# Mutations in a nanobody designed against an isomerase

The target is (4S)-4-hydroxy-5-phosphonooxypentane-2,3-dione isomerase from Alphaproteobacteria.

Target sequence: MLIQMVNIKVKEGHAAEFLEAFRINYEGTRSEPGNLRFDVLRDPQDENTFLIYEVFRSAEALEDHRRTEHYKECVRIIDPILAGPRTKVYYNAEMADFL

Starting nanobody (VHH), numbered sequentially rather than by an antibody scheme: EVQLVESGGGLVQPGGSLRLSCAASGFTISDYDISWVRQAPGKGLEWIGRITYAGTTYYNPSLKSLVTISRDNSKNTLYLQMNSLRAEDTATYYCARDDEVVENLPEPLIEGLEYWGQGTTVTVSS

Computed backbone of the complex, before any changes:
Amino acid sequence: MLIQMVNIKVKEGHAAEFLEAFRINYEGTRSEPGNLRFDVLRDPQDENTFLIYEVFRSAEALEDHRRTEHYKECVRIIDPILAGPRTKVYYNAEMADFL
Amino acid sequence: EVQLVESGGGLVQPGGSLRLSCAASGFTISDYDISWVRQAPGKGLEWIGRITYAGTTYYNPSLKSLVTISRDNSKNTLYLQMNSLRAEDTATYYCARDDEVVENLPEPLIEGLEYWGQGTTVTVSS
């Protein structure tokens, strides 16, 4: 079980472009057998700051995700509109709804 | 094109020191986290340490006393200083860029590092 929270900040004026790229990535990712969760969340006080709540069955499942075309295309689109590096934190599941 | 090129490897006697370089092109080195990783012959990958985009360093606890990571932003180059080298330090040494900055752990997921150099070989032999 691999759980990560990815924080992404985009340049002002680019949030809609970010969300369209992530809608495609979201749909593809939720179809992956190794993905258990992929939530795209936005900071209510900063329209350009996002949190991606991601759960994969294993580190191998995350590697498989990174090899997909929907992941690669999403990264290609968002890289030039990032306001800084994407950051992440790892967590362990203690009590969670996903089985 | 993103490239990482390691250099400075070679033959060194036990107890010796060596400084490896990792020259980056196609990106600004201070915008990313970059790791040093090594692979001894017939062994798996071993994480050595990383420098964050902000300049903070993290090290593998078993190697911390033997290595120092630094960078020179004006040359877009990362360095690994190694001291008191032993035969078990014989390996191919890689630098690798992490596309995402890990904030709450010292070590990244090595298999998830996206861009790798070709490596430079260090041989420690009497």

All structures and binding outcomes here are computed predictions, and none comes from an experiment.

1. Does E100I make the nanobody a weaker binder of the target? Yes, it is predicted to be weaker. The mutation replaces an acidic side chain in the binder's CDR3 loop with a branched hydrocarbon. Neither the starting design nor this variant can be placed reliably on the target, so there are no contacts to explain the difference. The starting design remains the running best.

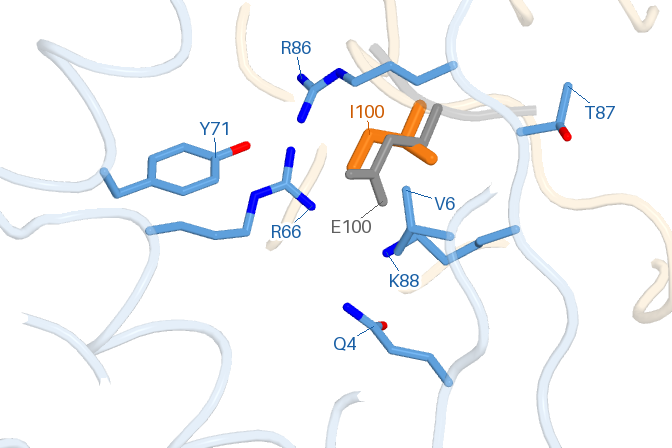
Binder mutation E100I, with the old side chain in gray, the new one in orange and target residues, including V6, R86 and K88, in blue. Only one of the repeated predictions is pictured each time, with dashes for its possible hydrogen bonds; a bond that most other predictions lack is treated as absent in the text.

2. Is it true that L105M and G112L, both in CDR3, would impair recognition of the target? Not true; predicted recognition improves greatly. The binder now adopts a defined position, with M105 resting on Y90 in a target strand. Its L112 lies against L62 and E63 of a target helix and forms a backbone hydrogen bond to target R66. Leucine offers a nonpolar surface that glycine lacks and may also steady the loop, but the gain cannot be assigned to either mutation alone. Both are carried forward in the new running best.

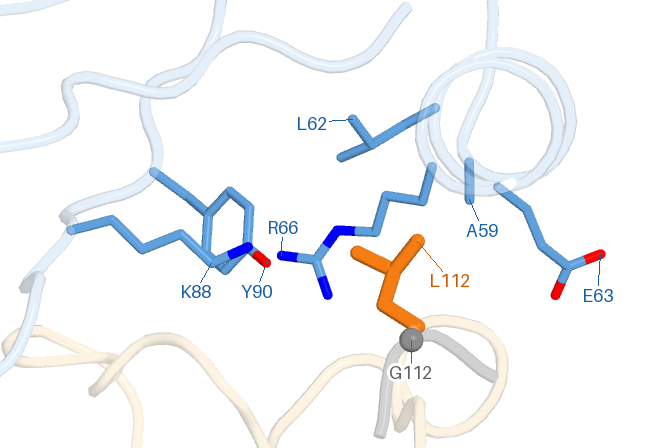
Binder mutation G112L, with target residues including L62, E63 and R66.

3. How does V102D affect the binder's affinity for the target? Predicted affinity decreases. Valine at this CDR3 position touches target K88 and Y90, and aspartate keeps the same partners, while binder D98 gains a salt bridge to target R66. The cost of stripping water from a carboxylate beside the tyrosine may outweigh that gain in this sequence. The running best keeps V102.

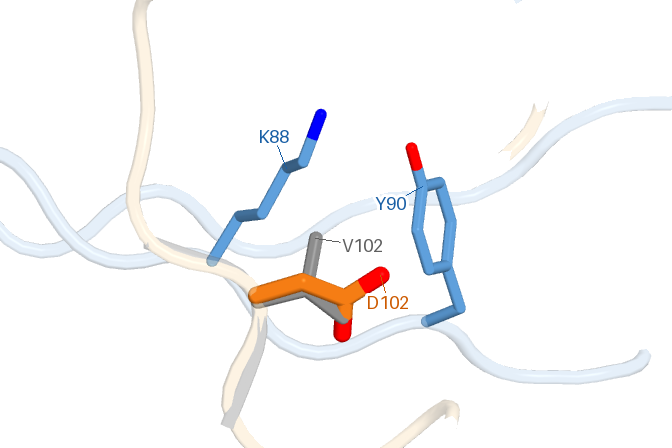
Binder mutation V102D beside target K88 and Y90.

4. Do E103V and L112H together impair binding to the target? Yes, modelled binding is severely impaired. In the running best, binder E103 leans on target T87 and hydrogen-bonds to K88, backbone to backbone, while binder L112 meets the helix at L62 and E63. The variant has no dependable binding position. A more polar ring may suit the helix less well than leucine, or valine may disturb the fit along the strand, but the two effects cannot be separated. Neither mutation is kept.

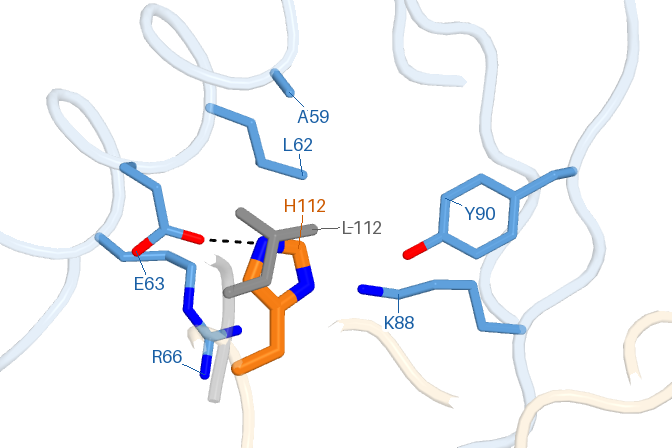
Binder mutation L112H, with target helix residues A59, L62, E63 and R66 among those drawn.

5. How does the pair N104R and L112Y rate as a modification to binding? Very harmful, the prediction suggests. Binder N104 sits against target V89 and hydrogen-bonds to the backbone of Y90, a job suited to a short amide. Arginine is much longer and charged, and tyrosine is bulkier than the leucine facing target L62 and E63. Either could spoil the fit, and the variant no longer settles convincingly on the target. The running best stands.

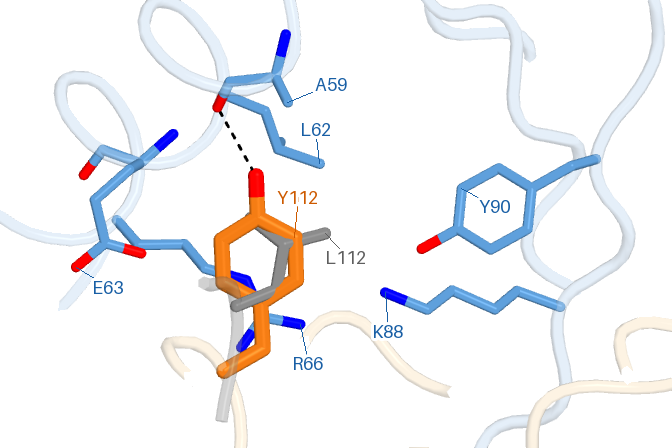
Binder mutation L112Y, shown with target residues including L62, E63 and R66.

6. Does D99N make the nanobody a weaker binder? No, predicted binding is essentially unchanged. In CDR3, D99 only grazes target R86, and the similarly sized but neutral asparagine grazes both R86 and Y71. Elsewhere, binder L109 loses contact with target L2. The negative charge at position 99 thus seems to matter little here, even with an arginine nearby. With no clear gain, the running best retains D99.

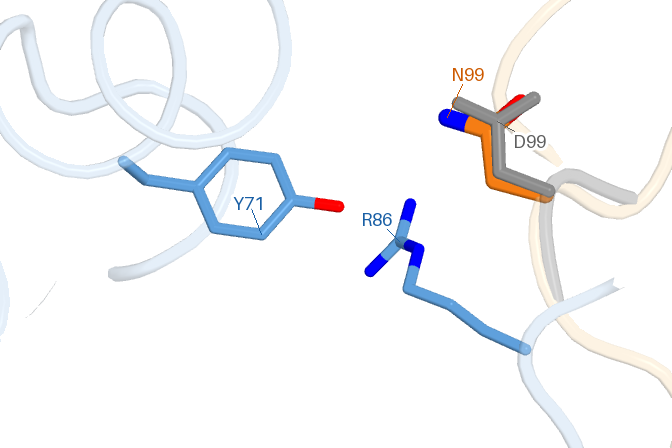
Binder mutation D99N near target Y71 and R86.

7. N104D with M105E would impair recognition of the target: true or false? True, and the predicted loss is large. Binder N104 and M105 cover target V89 and Y90, with N104 also hydrogen-bonding to the Y90 backbone, whereas the variant cannot be positioned with confidence. Aspartate lacks the amide's hydrogen-bond donor, and glutamate puts a charge where methionine offers a flexible, nonpolar surface. Either could be responsible, and both are dropped.

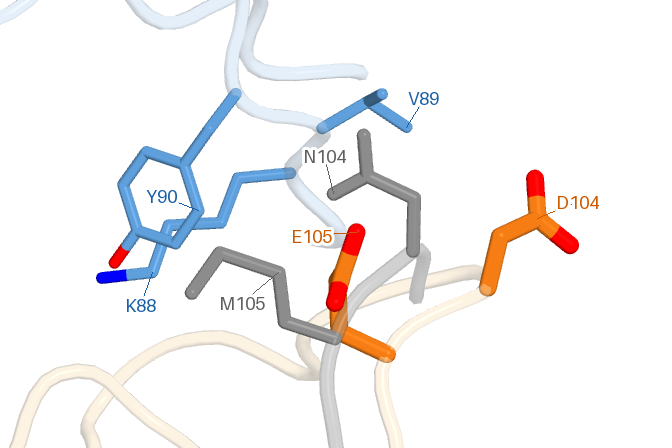
Binder mutations N104D and M105E alongside target K88, V89 and Y90.

8. What effect does A54R have on affinity for the target? Computed affinity increases. Position 54 lies in the binder's CDR2, and neither alanine nor the long, positively charged arginine makes a lasting contact with the target. The contacts therefore do not explain the improvement. A54R joins L105M and G112L in the running best.

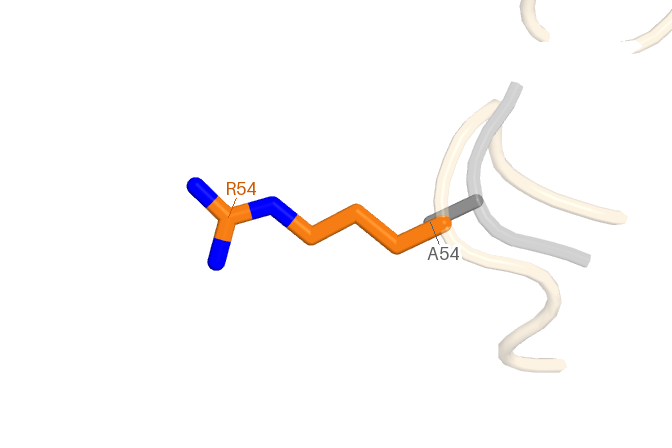
Binder mutation A54R, with no target residue close enough to be drawn.

9. Do E111L and L112S impair binding to the target? Yes, binding is predicted to suffer greatly. Binder E111 touches target E63, bringing like charges together; leucine removes that opposition but only brushes A59 and E63. At binder position 112, serine preserves the backbone hydrogen bond to target R66 while giving up leucine's close fit against L62, E63 and R66. That lost packing is a plausible cause, although the paired change leaves it unproven. The running best is unchanged.

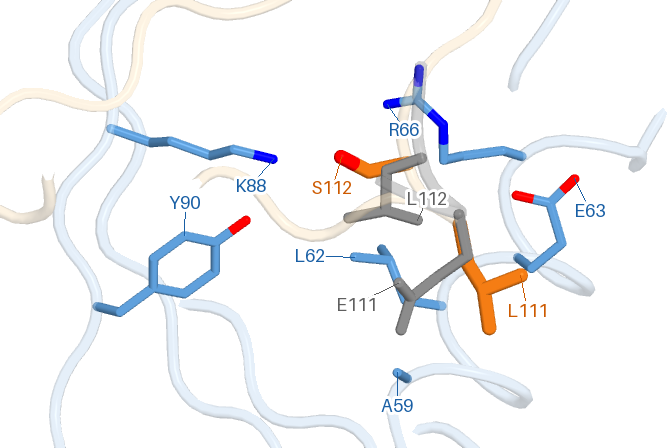
Binder mutations E111L and L112S, with target residues including A59, L62, E63 and R66.

10. How should T52S combined with V102D be rated for binding? Harmful, going by the prediction. Binder position 52, in CDR2, has no persistent target contact as threonine or serine, and D102 stays against target K88 and Y90 as valine does. Binder D98 gains salt bridges to target R66 and K88, and binder E103 reaches target V89. These additions apparently fail to repay the cost of exchanging a nonpolar side chain for a charged one. Neither mutation is carried forward.

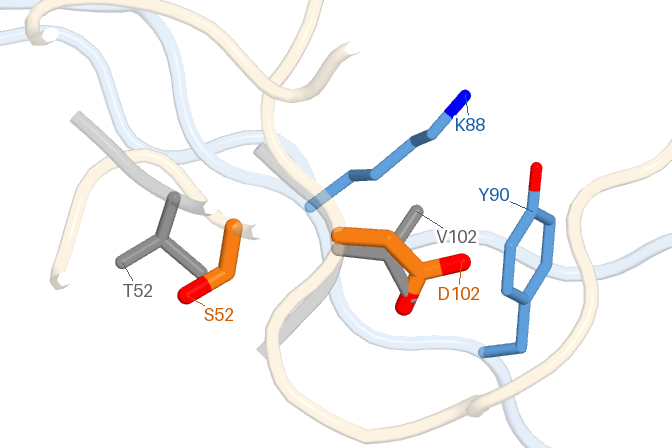
Binder mutations T52S and V102D, shown with target K88 and Y90.

11. Do V102D and E111A make the nanobody a weaker binder? Yes, it is expected to be weaker. Binder A111 still touches target E63, now without a like charge, and D102 remains against target K88 and Y90. Binder D98 forms salt bridges with target R66 and K88. Meanwhile, binder Y32 replaces Y53 against target P85, and binder L109 parts from target Y90. The charge pairing looks better, but perhaps not by enough to offset the altered packing. The running best stays as it is.

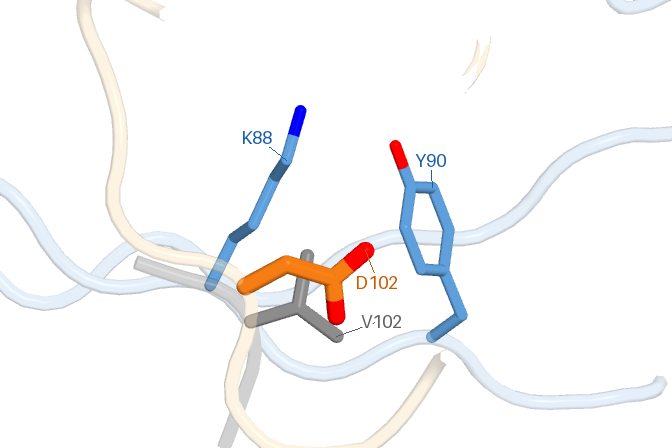
Binder mutation V102D from this pair, next to target K88 and Y90.

12. Is it true that D99L would impair recognition of the target? True; modelled recognition falls sharply. Where aspartate only skims target R86, leucine presses against both Y71 and R86. Binder E100 loses its salt bridge to R86 and gains contact with target T87. Binder D98 also pairs with target R66, binder Y32 takes over from Y53 at target P85, and the charge of binder E111 no longer lies close to target E63. The broken E100 salt bridge may cost more than the new contacts return. This variant is set aside.

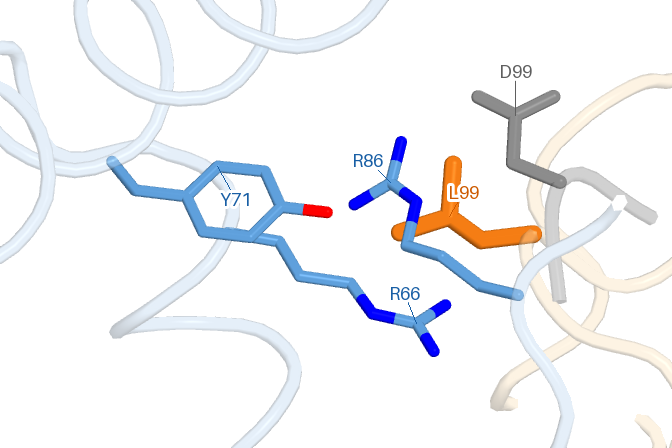
Binder mutation D99L among target R66, Y71 and R86.

13. What does V102D alone do to affinity, now that the running best contains R54? Predicted affinity decreases steeply. Aspartate again keeps valine's partners, target K88 and Y90, while binder D98 bridges to target R66 and K88 and binder E103 meets target V89. However, binder Y53 leaves target P85, and binder E111 no longer rests on target E63. Those losses may contribute, and extra salt bridges evidently do not guarantee a better prediction. The running best still has V102.

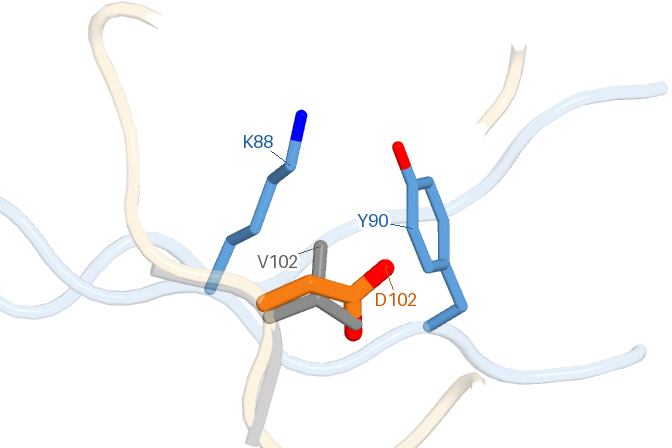
Binder mutation V102D in the R54 background, with target K88 and Y90.

14. Do V101Q and E103N impair binding to the target? Yes, computed binding is much poorer. Binder V101 nestles against target P85 and T87, and its backbone hydrogen-bonds to those of R86 and K88. Binder E103 continues this strand-like pairing at K88. The variant has no trustworthy placement. Although these bonds belong to the backbone, side chains influence its shape, and replacing strand-favoring valine or introducing turn-favoring asparagine could unsettle it. Both mutations are discarded.

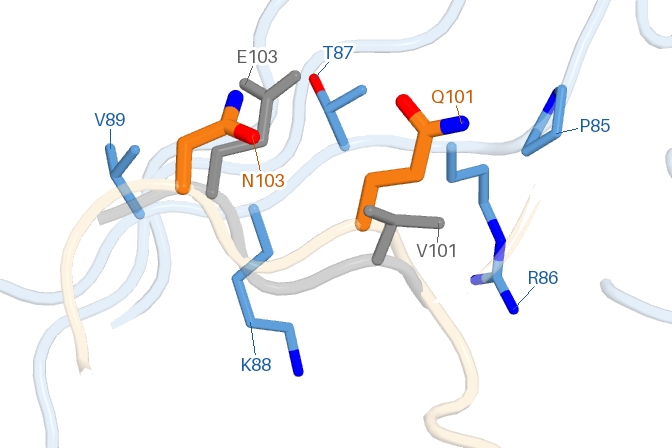
Binder mutations V101Q and E103N along target residues P85 to V89.

15. How do D99L, V102D and E111A together rate as a modification to binding? Beneficial, according to the prediction. Binder L99 trades aspartate's faint contact with target R86 for a firmer one with Y71. Binder D102 stays against target K88 and Y90, and A111 touches target E63 without charge repulsion. Binder D98 gains salt bridges to target R66 and K88. At target P85, binder Y32 replaces Y53 and V101, and binder L109 leaves target Y90.

D99L alone, V102D alone and V102D with E111A all lower predicted binding, so these mutations depend on their context. Adding D99L to that pair turns a loss into a gain. One possible reason is that leucine now reaches target Y71 while binder E100 keeps the R86 salt bridge that is lost with D99L alone. All three enter the running best.

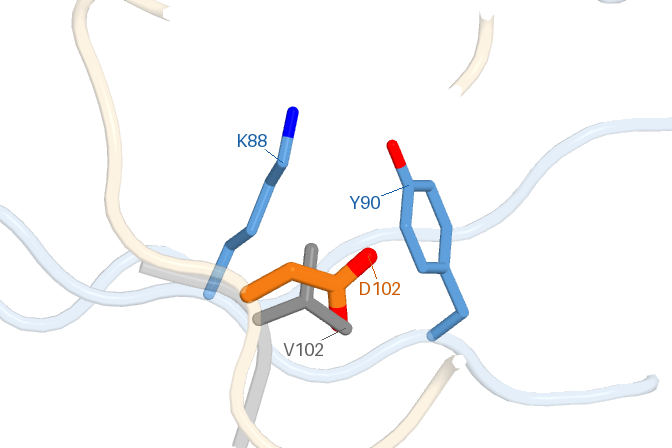
Binder mutation V102D within the triple variant, beside target K88 and Y90.

16. Do D31Y, L99I and E100P make the nanobody a weaker binder? Yes, it is predicted to be far weaker. In the running best, D31 in CDR1 makes only glancing contact with target P85, and L99 rests on target Y71. Binder E100 lies against target V6, R86 and K88, forming salt bridges with the latter two. The variant finds no reliable position. Proline removes that charge and constrains the backbone, making it a likely culprit, though the other mutations may share the blame. None is kept.

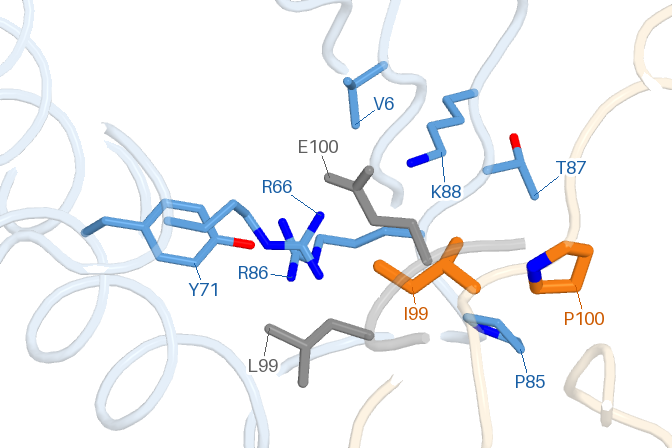
Binder mutations L99I and E100P, overlaid on the earlier design's pose, with target residues including V6, Y71, R86 and K88.

The best design overall is variant 15, which carries A54R, D99L, V102D, L105M, E111A and G112L. It is predicted to bind far better than the starting design, with moderate confidence in the modelled interface.

Final nanobody sequence: EVQLVESGGGLVQPGGSLRLSCAASGFTISDYDISWVRQAPGKGLEWIGRITYRGTTYYNPSLKSLVTISRDNSKNTLYLQMNSLRAEDTATYYCARDLEVDENMPEPLIALLEYWGQGTTVTVSS

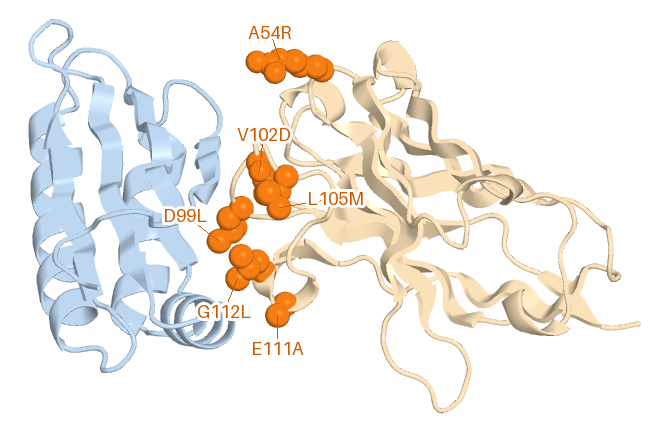
The whole final complex, with the target in pale blue, the binder in pale orange and the side chains that differ from the start as orange spheres.

Against this target, the predictions favor a CDR3 that follows target residues R86 to Y90 while also covering the helical surface around L62, E63 and R66. Acidic side chains at binder positions 98 and 100 complement target R66, R86 and K88. Binder V101 and E103 supply backbone pairing, and the short amide of N104 bonds to the backbone of target Y90. Nonpolar M105 and L112, favored as a pair, cover target Y90 and the helix respectively. Leucine at 99, aspartate at 102 and a small, neutral alanine at 111 are favored as a set, and arginine at 54 helps for reasons the contacts do not reveal.

The predictions argue against introducing D99L or V102D alone, and against replacing the glutamate at 100 with a nonpolar residue. They also disfavor the combinations that replace V101, E103 or N104, put a charge at 105, or put a small polar or aromatic residue at 112. Above all, they favor judging neighboring mutations together, since changes that lower predicted binding separately can raise it in combination.